Side-chain changes in a nanobody against a phage family protein

The target is a phage family protein: MNMATQSAARGDDETIEQEIQRKGKTAPRITPADIEAAVRSEWYFTAGEGVAGATGAFPFDGHPGSPLSLLTFCVLVLRNGFTVTGESACASPENFDAEIGRKIARQNAIAKIWPLEGYMLKQRLHDAA

The starting binder is a nanobody, numbered sequentially along its chain: DVQLVESGGGLVQPGGSLRLSCAASGFTFGIQPMSWFRQAPGKEREFIGSIPVRTGKIFYAVSEKGRFTISRDNSKNTLYLQMNSLRPEDTAVYYCAALVLRDSILKTYWGQGTLVTVSS

Here is the predicted structure of the unmutated complex.
């Protein structure tokens, strides 16, 4: 996992997109809109909630502030059925925020889609030549 | 809106019994796992036991074996905790919890709690 993917740059995606359009650099490429269009559904839970859902019973270590409650997962299902996951972990219970955790987990999942879509585009262009 | 409201707490002498109720609304009762927790002063919230998403065995924490019974009445959307042979160390605020999927987010909902005090 390295910088080519990371969502820290994703907050800049729209600004970079605007510059690309202004400069006329629009040969085939993957855009942020393509990435969002690839997502069919998205699902969220903490580790504790996932264990409770899978087992049908709340885990011993699933209470607020426990380690299982501080780890948030996002699962994205892509339109072709492929899945990617992202996670966000909070070290201190006092800093936990469910909405922020879901946003970060989603950003981390989205970051995994970019290389997949880029590879597929390159393959399509290769095959069409 | 998901709501969980506990009731039935109060003052009881050691060796006594209490039955707690958790009235649930805002989700389909009987499908989702539900649980009882408690929190004694100065301690972390402690798992008591849970009832599964479907007909199955109710799971209890080892420390509560034999004294507490969880049940539910789907016709009343109510979860129960029957507590017998109560001891002073059972003094705590008792919470019910439900795991509910809503808007693609699987989330635990908690009630406000009901206080149980066991003292002579």
């Amino acid at each position: 996992m390295n910088m080519a993917t990371q969502s820290a740059a994703r907050g800049d995606d729209e600004t970079i997109e605007q510059e690309i359009q202004r400069k006329g650099k629009t040969a085939p490429r993957i855009t942020p809109a393509d990435i969002e269009a690839a997502v069919r559904s998205e699902w969220y839970f903490t580790a504790g909630e996932g264990v409770a859902g899978a087992t049908g019973a709340f885990p011993f270590d699933g209470h607020p502030g426990s380690p299982l409650s501080l780890l948030t997962f996002c699962v994205l299902v892509l339109r072709n059925g492929f899945t990617v996951t992202g996670e966000s972990a909070c070290a201190s219970p006092e800093n936990f925020d469910a909405e922020i955790g879901r946003k970060i987990a989603r950003q981390n999942a989205i970051a995994k889609i970019w290389p997949l879509e880029g590879y597929m585009l390159k393959q399509r262009l290769h095959d069409a030549a | 809106d998901v709501q969980l409201v506990e009731s039935g707490g109060g003052l009881v002498q050691p060796g006594g019994s209490l039955r707690l109720s958790c009235a649930a609304s805002g989700f389909t009762f009987g499908i989702q796992p539900m649980s009882w927790f408690r929190q004694a002063p100065g301690k972390e919230r402690e798992f008591i036991g849970s009832i599964p998403v479907r007909t199955g065995k109710i799971f209890y924490a080892v420390s509560e074996k034999g004294r507490f019974t969880i049940s539910r009445d789907n016709s009343k959307n109510t979860l129960y905790l029957q507590m017998n042979s109560l001891r002073p160390e059972d003094t705590a605020v008792y919470y019910c919890a439900a795991l509910v999927l809503r808007d693609s987010i699987l989330k635990t909902y908690w009630g406000q709690g009901t206080l149980v005090t066991v003292s002579s």

All structures and outcomes here are computed rather than measured, so read every effect on binding as a prediction.

Q: Does serine in place of the binder's Lys107 improve predicted binding?

A: No, predicted binding stays roughly where it was. Either side chain at this CDR3 position only grazes target Glu49, which suggests that lysine's positive charge contributes little. The starting sequence remains the working design.

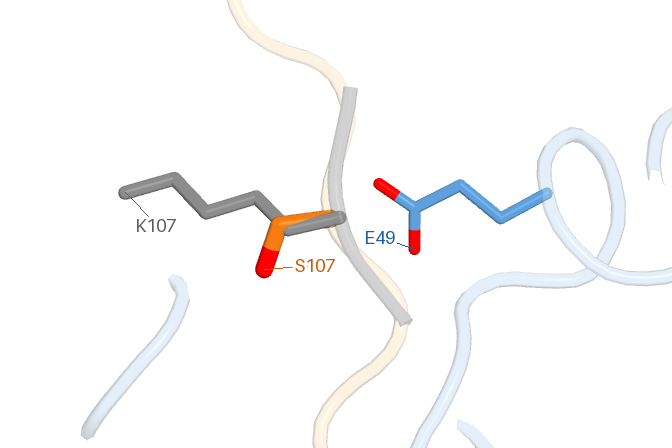
Serine in place of Lys107 near target Glu49, with the old side chain gray, the new one orange and the target blue. Here and below, any dashes link polar atoms that lie close in one sampled model; only those that persist from model to model count as bonds in the text.

Q: Is arginine in place of the binder's Pro52 likely to harm binding?

A: No, it is likely neutral. In CDR2, arginine rests against target Gly56, which proline only brushed. Binder Glu44 gains a hydrogen bond to target His63, while binder Ser50 loses its bond to the backbone of target Phe58, so the effects may cancel. Proline stays.

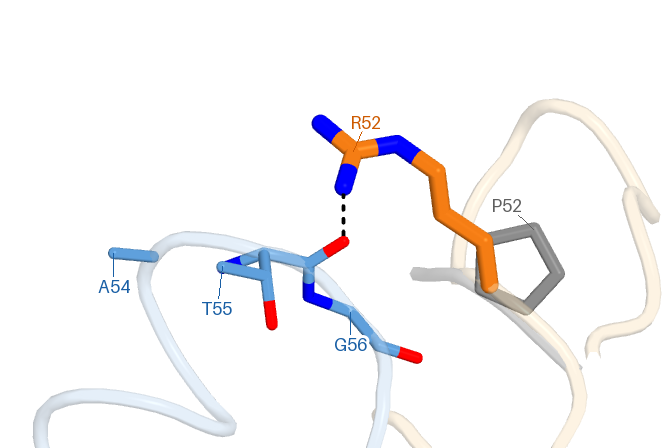
Arginine in place of Pro52, with target Ala54, Thr55 and Gly56.

Q: Do asparagine in place of the binder's Ser104 and serine in place of Lys107 raise predicted binding?

A: They do, and both enter the working design. Like serine, Asn104 in CDR3 hydrogen-bonds to the backbone of target Glu42, lies against target Trp43 and pairs backbones with target Tyr44. Position 107 still only grazes the target. Since Ser107 alone was neutral, asparagine probably supplies the gain, though the contacts do not show how.

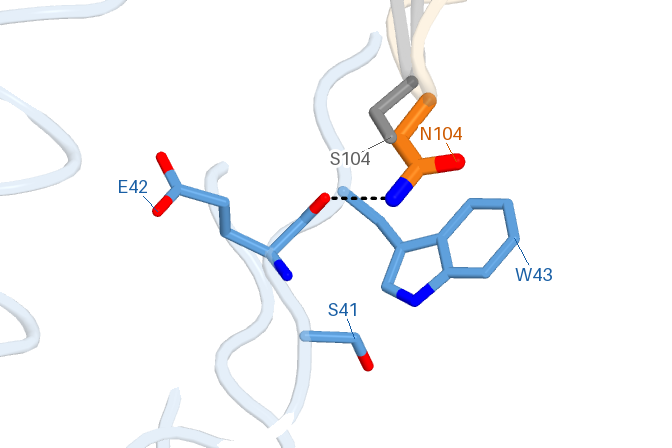
Asparagine in place of Ser104, with target Ser41, Glu42 and Trp43.

Q: Is the binder expected to stick better with leucine in place of Ile51 and tyrosine in place of Leu101?

A: No, predicted binding is far worse, and both are dropped. Binder Ile51 skimmed target Gly56, and binder Leu101 leaned on target Trp43. The variant cannot be placed reliably on the target. Tyrosine may crowd the tryptophan, but either change could be responsible.

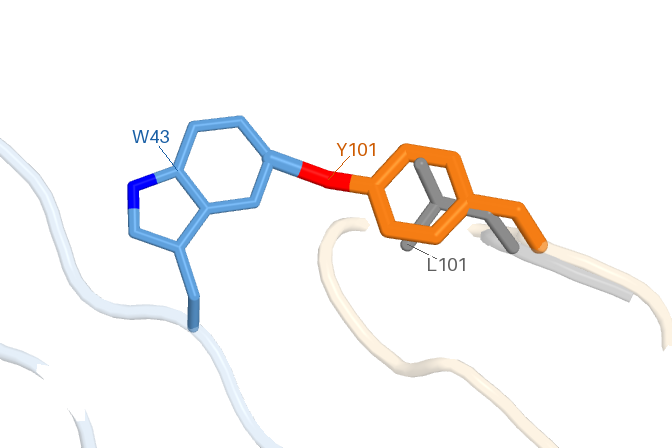
Tyrosine in place of Leu101, with target Trp43.

Q: Are leucine in place of the binder's Pro33 and threonine in place of Ser107 likely to be harmful?

A: No, they are likely beneficial, and both are kept. In CDR1, proline scarcely reached target Gly56 and Phe58, whereas leucine settles against both and against target Ala52. Nearby, binder Ser50 gains a hydrogen bond to the backbone of target Gly56, and binder Phe47 and Phe59 gain contacts with that loop. Thr107 stays peripheral. Better nonpolar packing by leucine is a plausible cause, although neither change is tested alone.

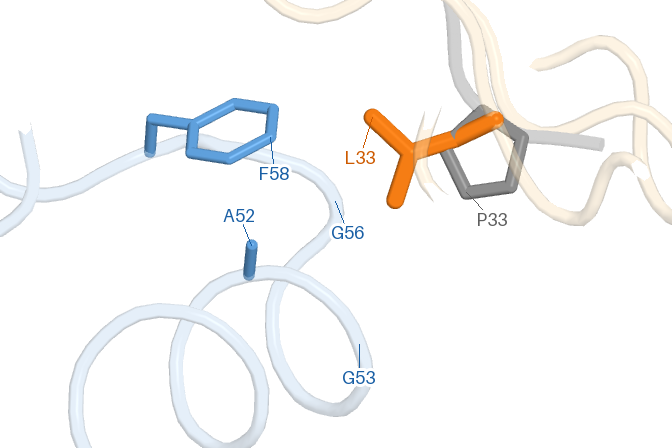
Leucine in place of Pro33, with target Ala52, Gly53, Gly56 and Phe58.

Q: Do serine in place of the binder's Leu33 and tyrosine in place of Ser50 raise modelled binding?

A: They don't; they lower it sharply and are set aside. Ser33 has no lasting contact where leucine met target Ala52, Gly56 and Phe58. Tyr50 in CDR2 lies against target Gly56 and Ala57 but lacks serine's hydrogen bond. Both losses may matter.

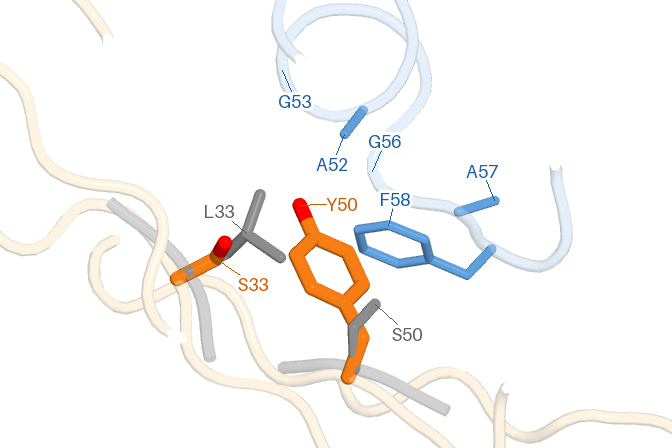
Tyrosine in place of Ser50 and serine in place of Leu33, with target Ala52, Gly56, Ala57 and Phe58.

Q: In the current working design, does arginine in place of Pro52 strengthen predicted binding?

A: Yes, it does, and arginine is carried forward. Proline only brushed target Gly56, while arginine hydrogen-bonds to the backbone of target Gly53, near a helix end where carbonyls are often free to accept a donor. This apparently outweighs the lost contact between binder Thr108 and target Phe58. The same change made no such bond in round two, so its value seems to depend on its surroundings.

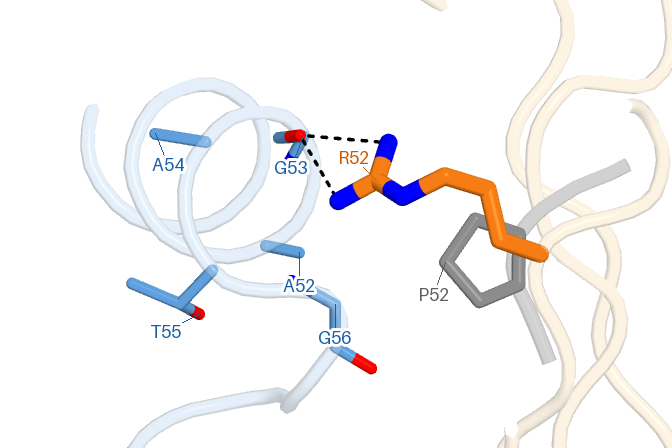
Arginine in place of Pro52, with target Ala52 through Gly56.

Q: Are glutamine in place of the binder's Leu33 and histidine in place of Leu99 likely to hurt binding?

A: Yes, they are likely very harmful, so both leucines stay. Gln33 keeps target Gly56 but loses Ala52, and His99 in CDR3 trades target Glu49 and Ala52 for Phe58. These more polar side chains probably cover the alanine's small nonpolar patch poorly.

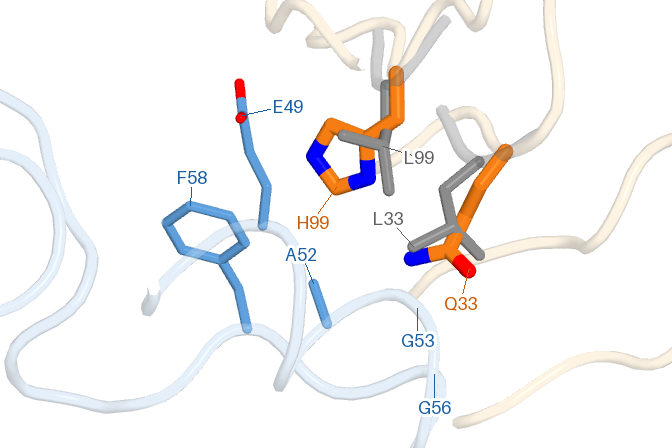
Glutamine in place of Leu33 and histidine in place of Leu99, with target Glu49, Ala52, Gly56 and Phe58.

Q: Does computed binding rise with aspartate in place of the binder's Ser50 and tryptophan in place of Leu99?

A: It doesn't; it falls steeply, and neither is kept. Asp50 bonds to the target backbone at Phe58 instead of Gly56. Trp99 retains leucine's contacts and adds target Gly53, but binder Leu33 loses target Ala52. Crowding by the ring or partial burial of aspartate's charge could explain the fall.

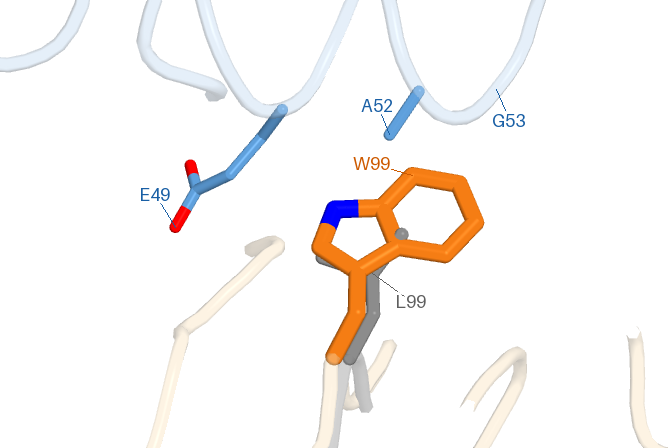
Tryptophan in place of Leu99, with target Glu49, Ala52 and Gly53.

Q: Is the binder predicted to hold tighter with threonine in place of Arg52 and aspartate in place of Ile105?

A: No, the prediction is far worse, and the pair is dropped. No dependable bound arrangement emerges. Threonine may be too short to reach target Gly53, and aspartate removes the hydrophobic CDR3 side chain that lay against target Tyr44 and Arg102. A nearby opposite charge does not guarantee a gain.

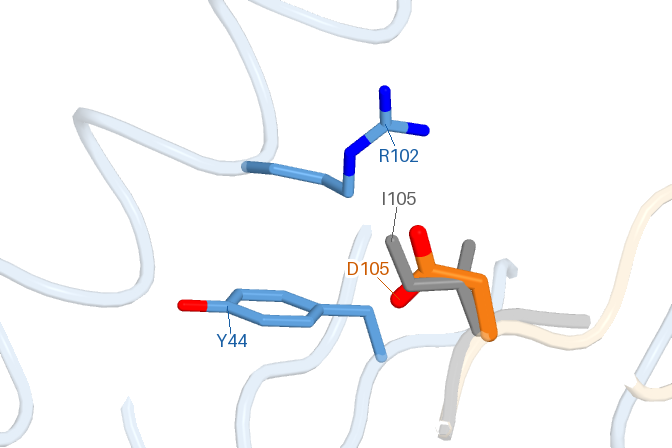
Aspartate in place of Ile105, with target Tyr44 and Arg102.

Q: Is tyrosine in place of the binder's Asn104 likely to be harmful?

A: Yes, a large loss is predicted, and asparagine stays. Tyrosine keeps the contact with target Trp43 and the backbone pairing with target Tyr44, but loses the hydrogen bond to target Glu42. This strand edge seems to need a short polar side chain.

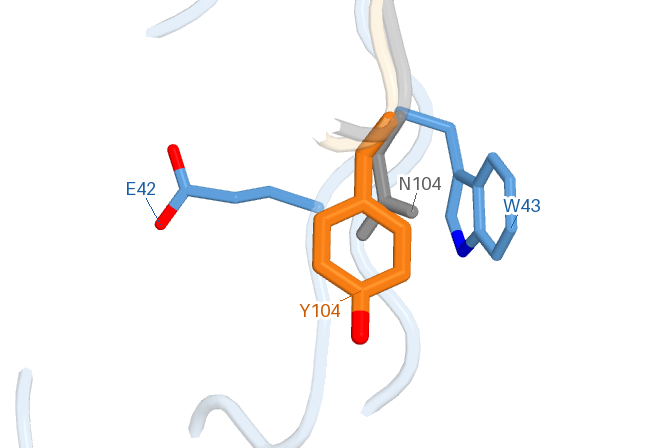
Tyrosine in place of Asn104, with target Glu42 and Trp43.

Q: Do serine in place of the binder's Asn104 and tyrosine in place of Ile105 raise predicted binding?

A: They don't; they lower it greatly and are discarded. Ser104 keeps asparagine's partners, and Tyr105 still meets target Tyr44 and Arg102, so the contacts leave this unexplained. Round three suggests that returning to serine costs something, and the bulkier tyrosine may add to it.

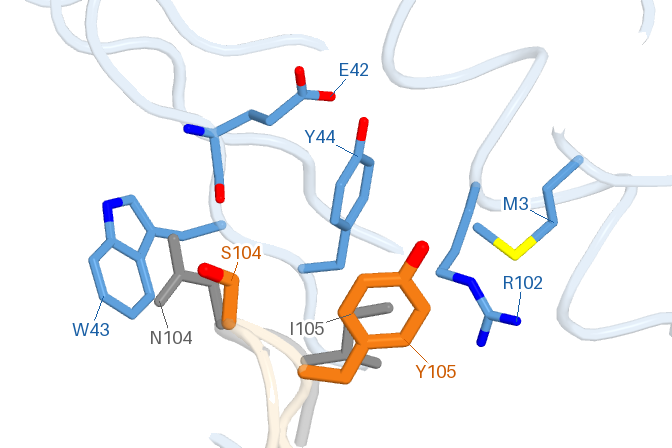
Serine in place of Asn104 and tyrosine in place of Ile105, with target Glu42, Trp43, Tyr44 and Arg102.

Q: Does isoleucine in place of Asn104 improve the binder's modelled grip?

A: No, modelled binding is much weaker, and asparagine stays. Isoleucine touches target Glu42 and Tyr44 and keeps the backbone pairing, but leaves target Trp43 and cannot donate a side-chain hydrogen bond. As with tyrosine, the missing bond to target Glu42 is a likely cause.

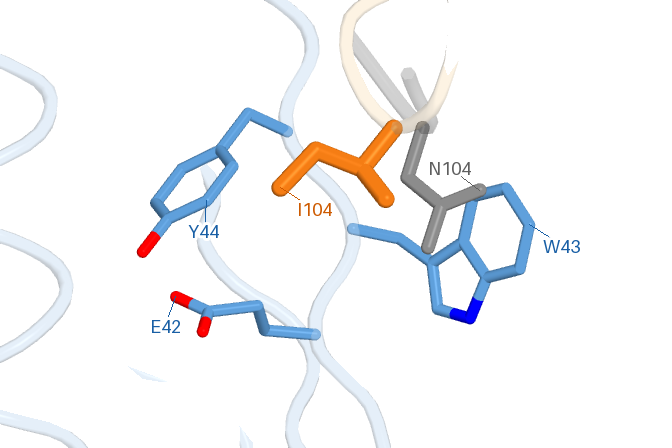
Isoleucine in place of Asn104, with target Glu42, Trp43 and Tyr44.

Q: Are arginine in place of the binder's Phe59 and phenylalanine in place of Asn104 likely to damage binding?

A: Yes, the predicted damage is severe, and neither is adopted. In CDR2, Phe59 lay against target Thr55 and Gly56; arginine instead bonds to the backbone of target Thr55 and touches Ala57. Phe104, like tyrosine, loses the bond to target Glu42. That fits earlier rounds, but arginine's share is unknown.

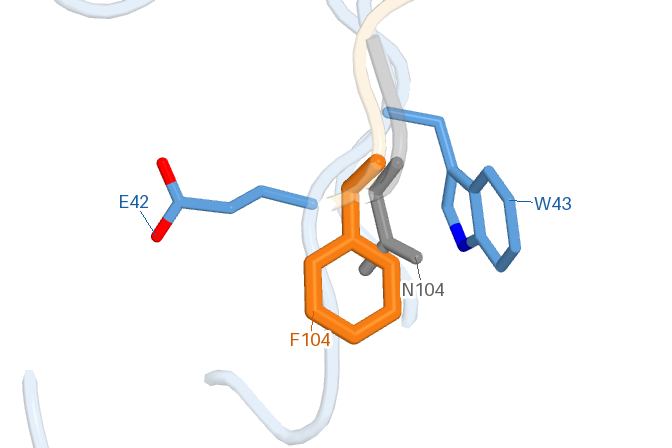
Phenylalanine in place of Asn104, with target Glu42 and Trp43.

Q: Do isoleucine in place of the binder's Leu99 and arginine in place of Thr107 raise computed binding?

A: They don't; the prediction is flat, and the working design stands. Ile99 keeps target Glu49 and trades Ala52 for Phe58, perhaps tolerably because it matches leucine in size and hydrophobicity. Arg107 approaches the like charge of target Arg102, with no evident net cost for the pair.

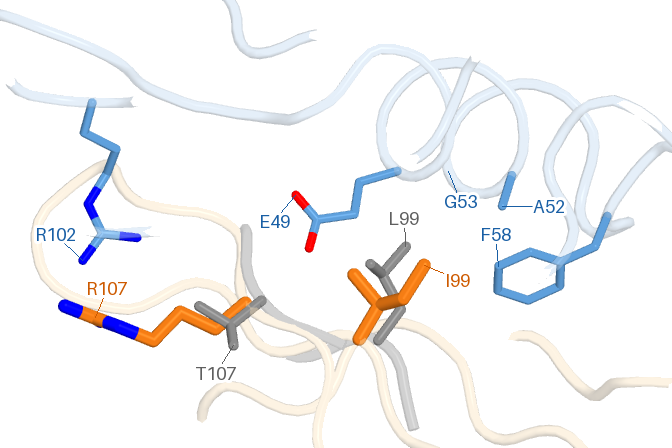
Isoleucine in place of Leu99 and arginine in place of Thr107, with target Glu49, Ala52, Phe58 and Arg102.

Q: Is tyrosine in place of Arg52 expected to make the binder stick better?

A: No, predicted binding is worse, so arginine stays. Tyrosine keeps a hydrogen bond to the backbone of target Gly53, adds bonds to target Thr55 and Gly56, and nestles against that stretch. Binder Phe59 shifts from target Thr55 to Ala57. These richer contacts do not explain the decline.

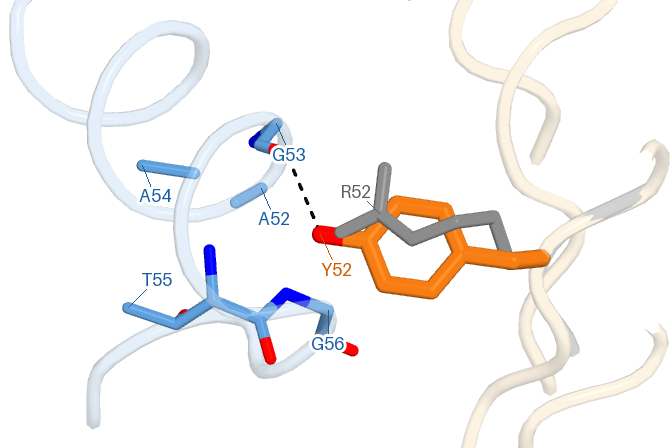
Tyrosine in place of Arg52, with target Ala52 through Gly56.

Q: Are glycine in place of the binder's Ser35 and tryptophan in place of Leu99 likely to be harmful?

A: Yes, they are likely very harmful, and both are dropped. Gly35 in CDR1 loses serine's faint contact with target Phe58, while Trp99 keeps target Glu49 but loses Ala52. Both rounds with Trp99 fare badly, suggesting that it is too large, though neither isolates it.

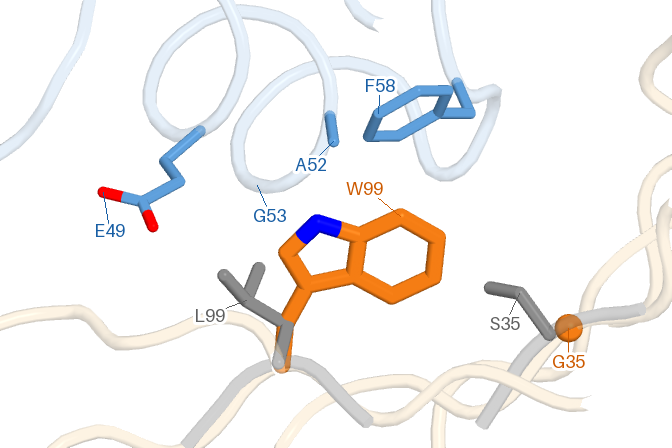
Tryptophan in place of Leu99 and glycine in place of Ser35, with target Glu49, Ala52 and Phe58.

The best design of the series carries Leu33, Arg52, Asn104 and Thr107, has a confidently modelled interface and is predicted to bind far better than the start: DVQLVESGGGLVQPGGSLRLSCAASGFTFGIQLMSWFRQAPGKEREFIGSIRVRTGKIFYAVSEKGRFTISRDNSKNTLYLQMNSLRPEDTAVYYCAALVLRDNILTTYWGQGTLVTVSS

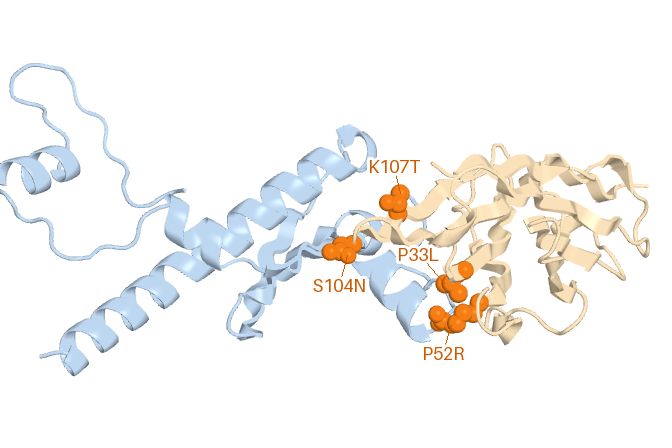
The whole final complex, with the target pale blue, the binder pale orange and side chains that differ from the start as orange spheres.

Along the target strand from Glu42 to Phe45, the predictions favor a short hydrogen-bond donor at binder position 104, preferably asparagine, followed by hydrophobic Ile105 and Leu106. Around target Glu49 to Phe58, they favor medium aliphatic side chains at binder positions 33 and 99, with small Ser50 and long Arg52 bonding to the target backbone. Binder Phe37, Phe47, Phe59 and Trp110 supply aromatic contacts, though none is tested alone, and position 107 appears tolerant.

The predictions argue most clearly against aromatic or branched nonpolar residues at binder position 104, and less strongly against tyrosine at 52. Paired changes also advise caution with polar residues at 33, tyrosine or aspartate at 50 or 105, histidine or tryptophan at 99, and tyrosine at 101.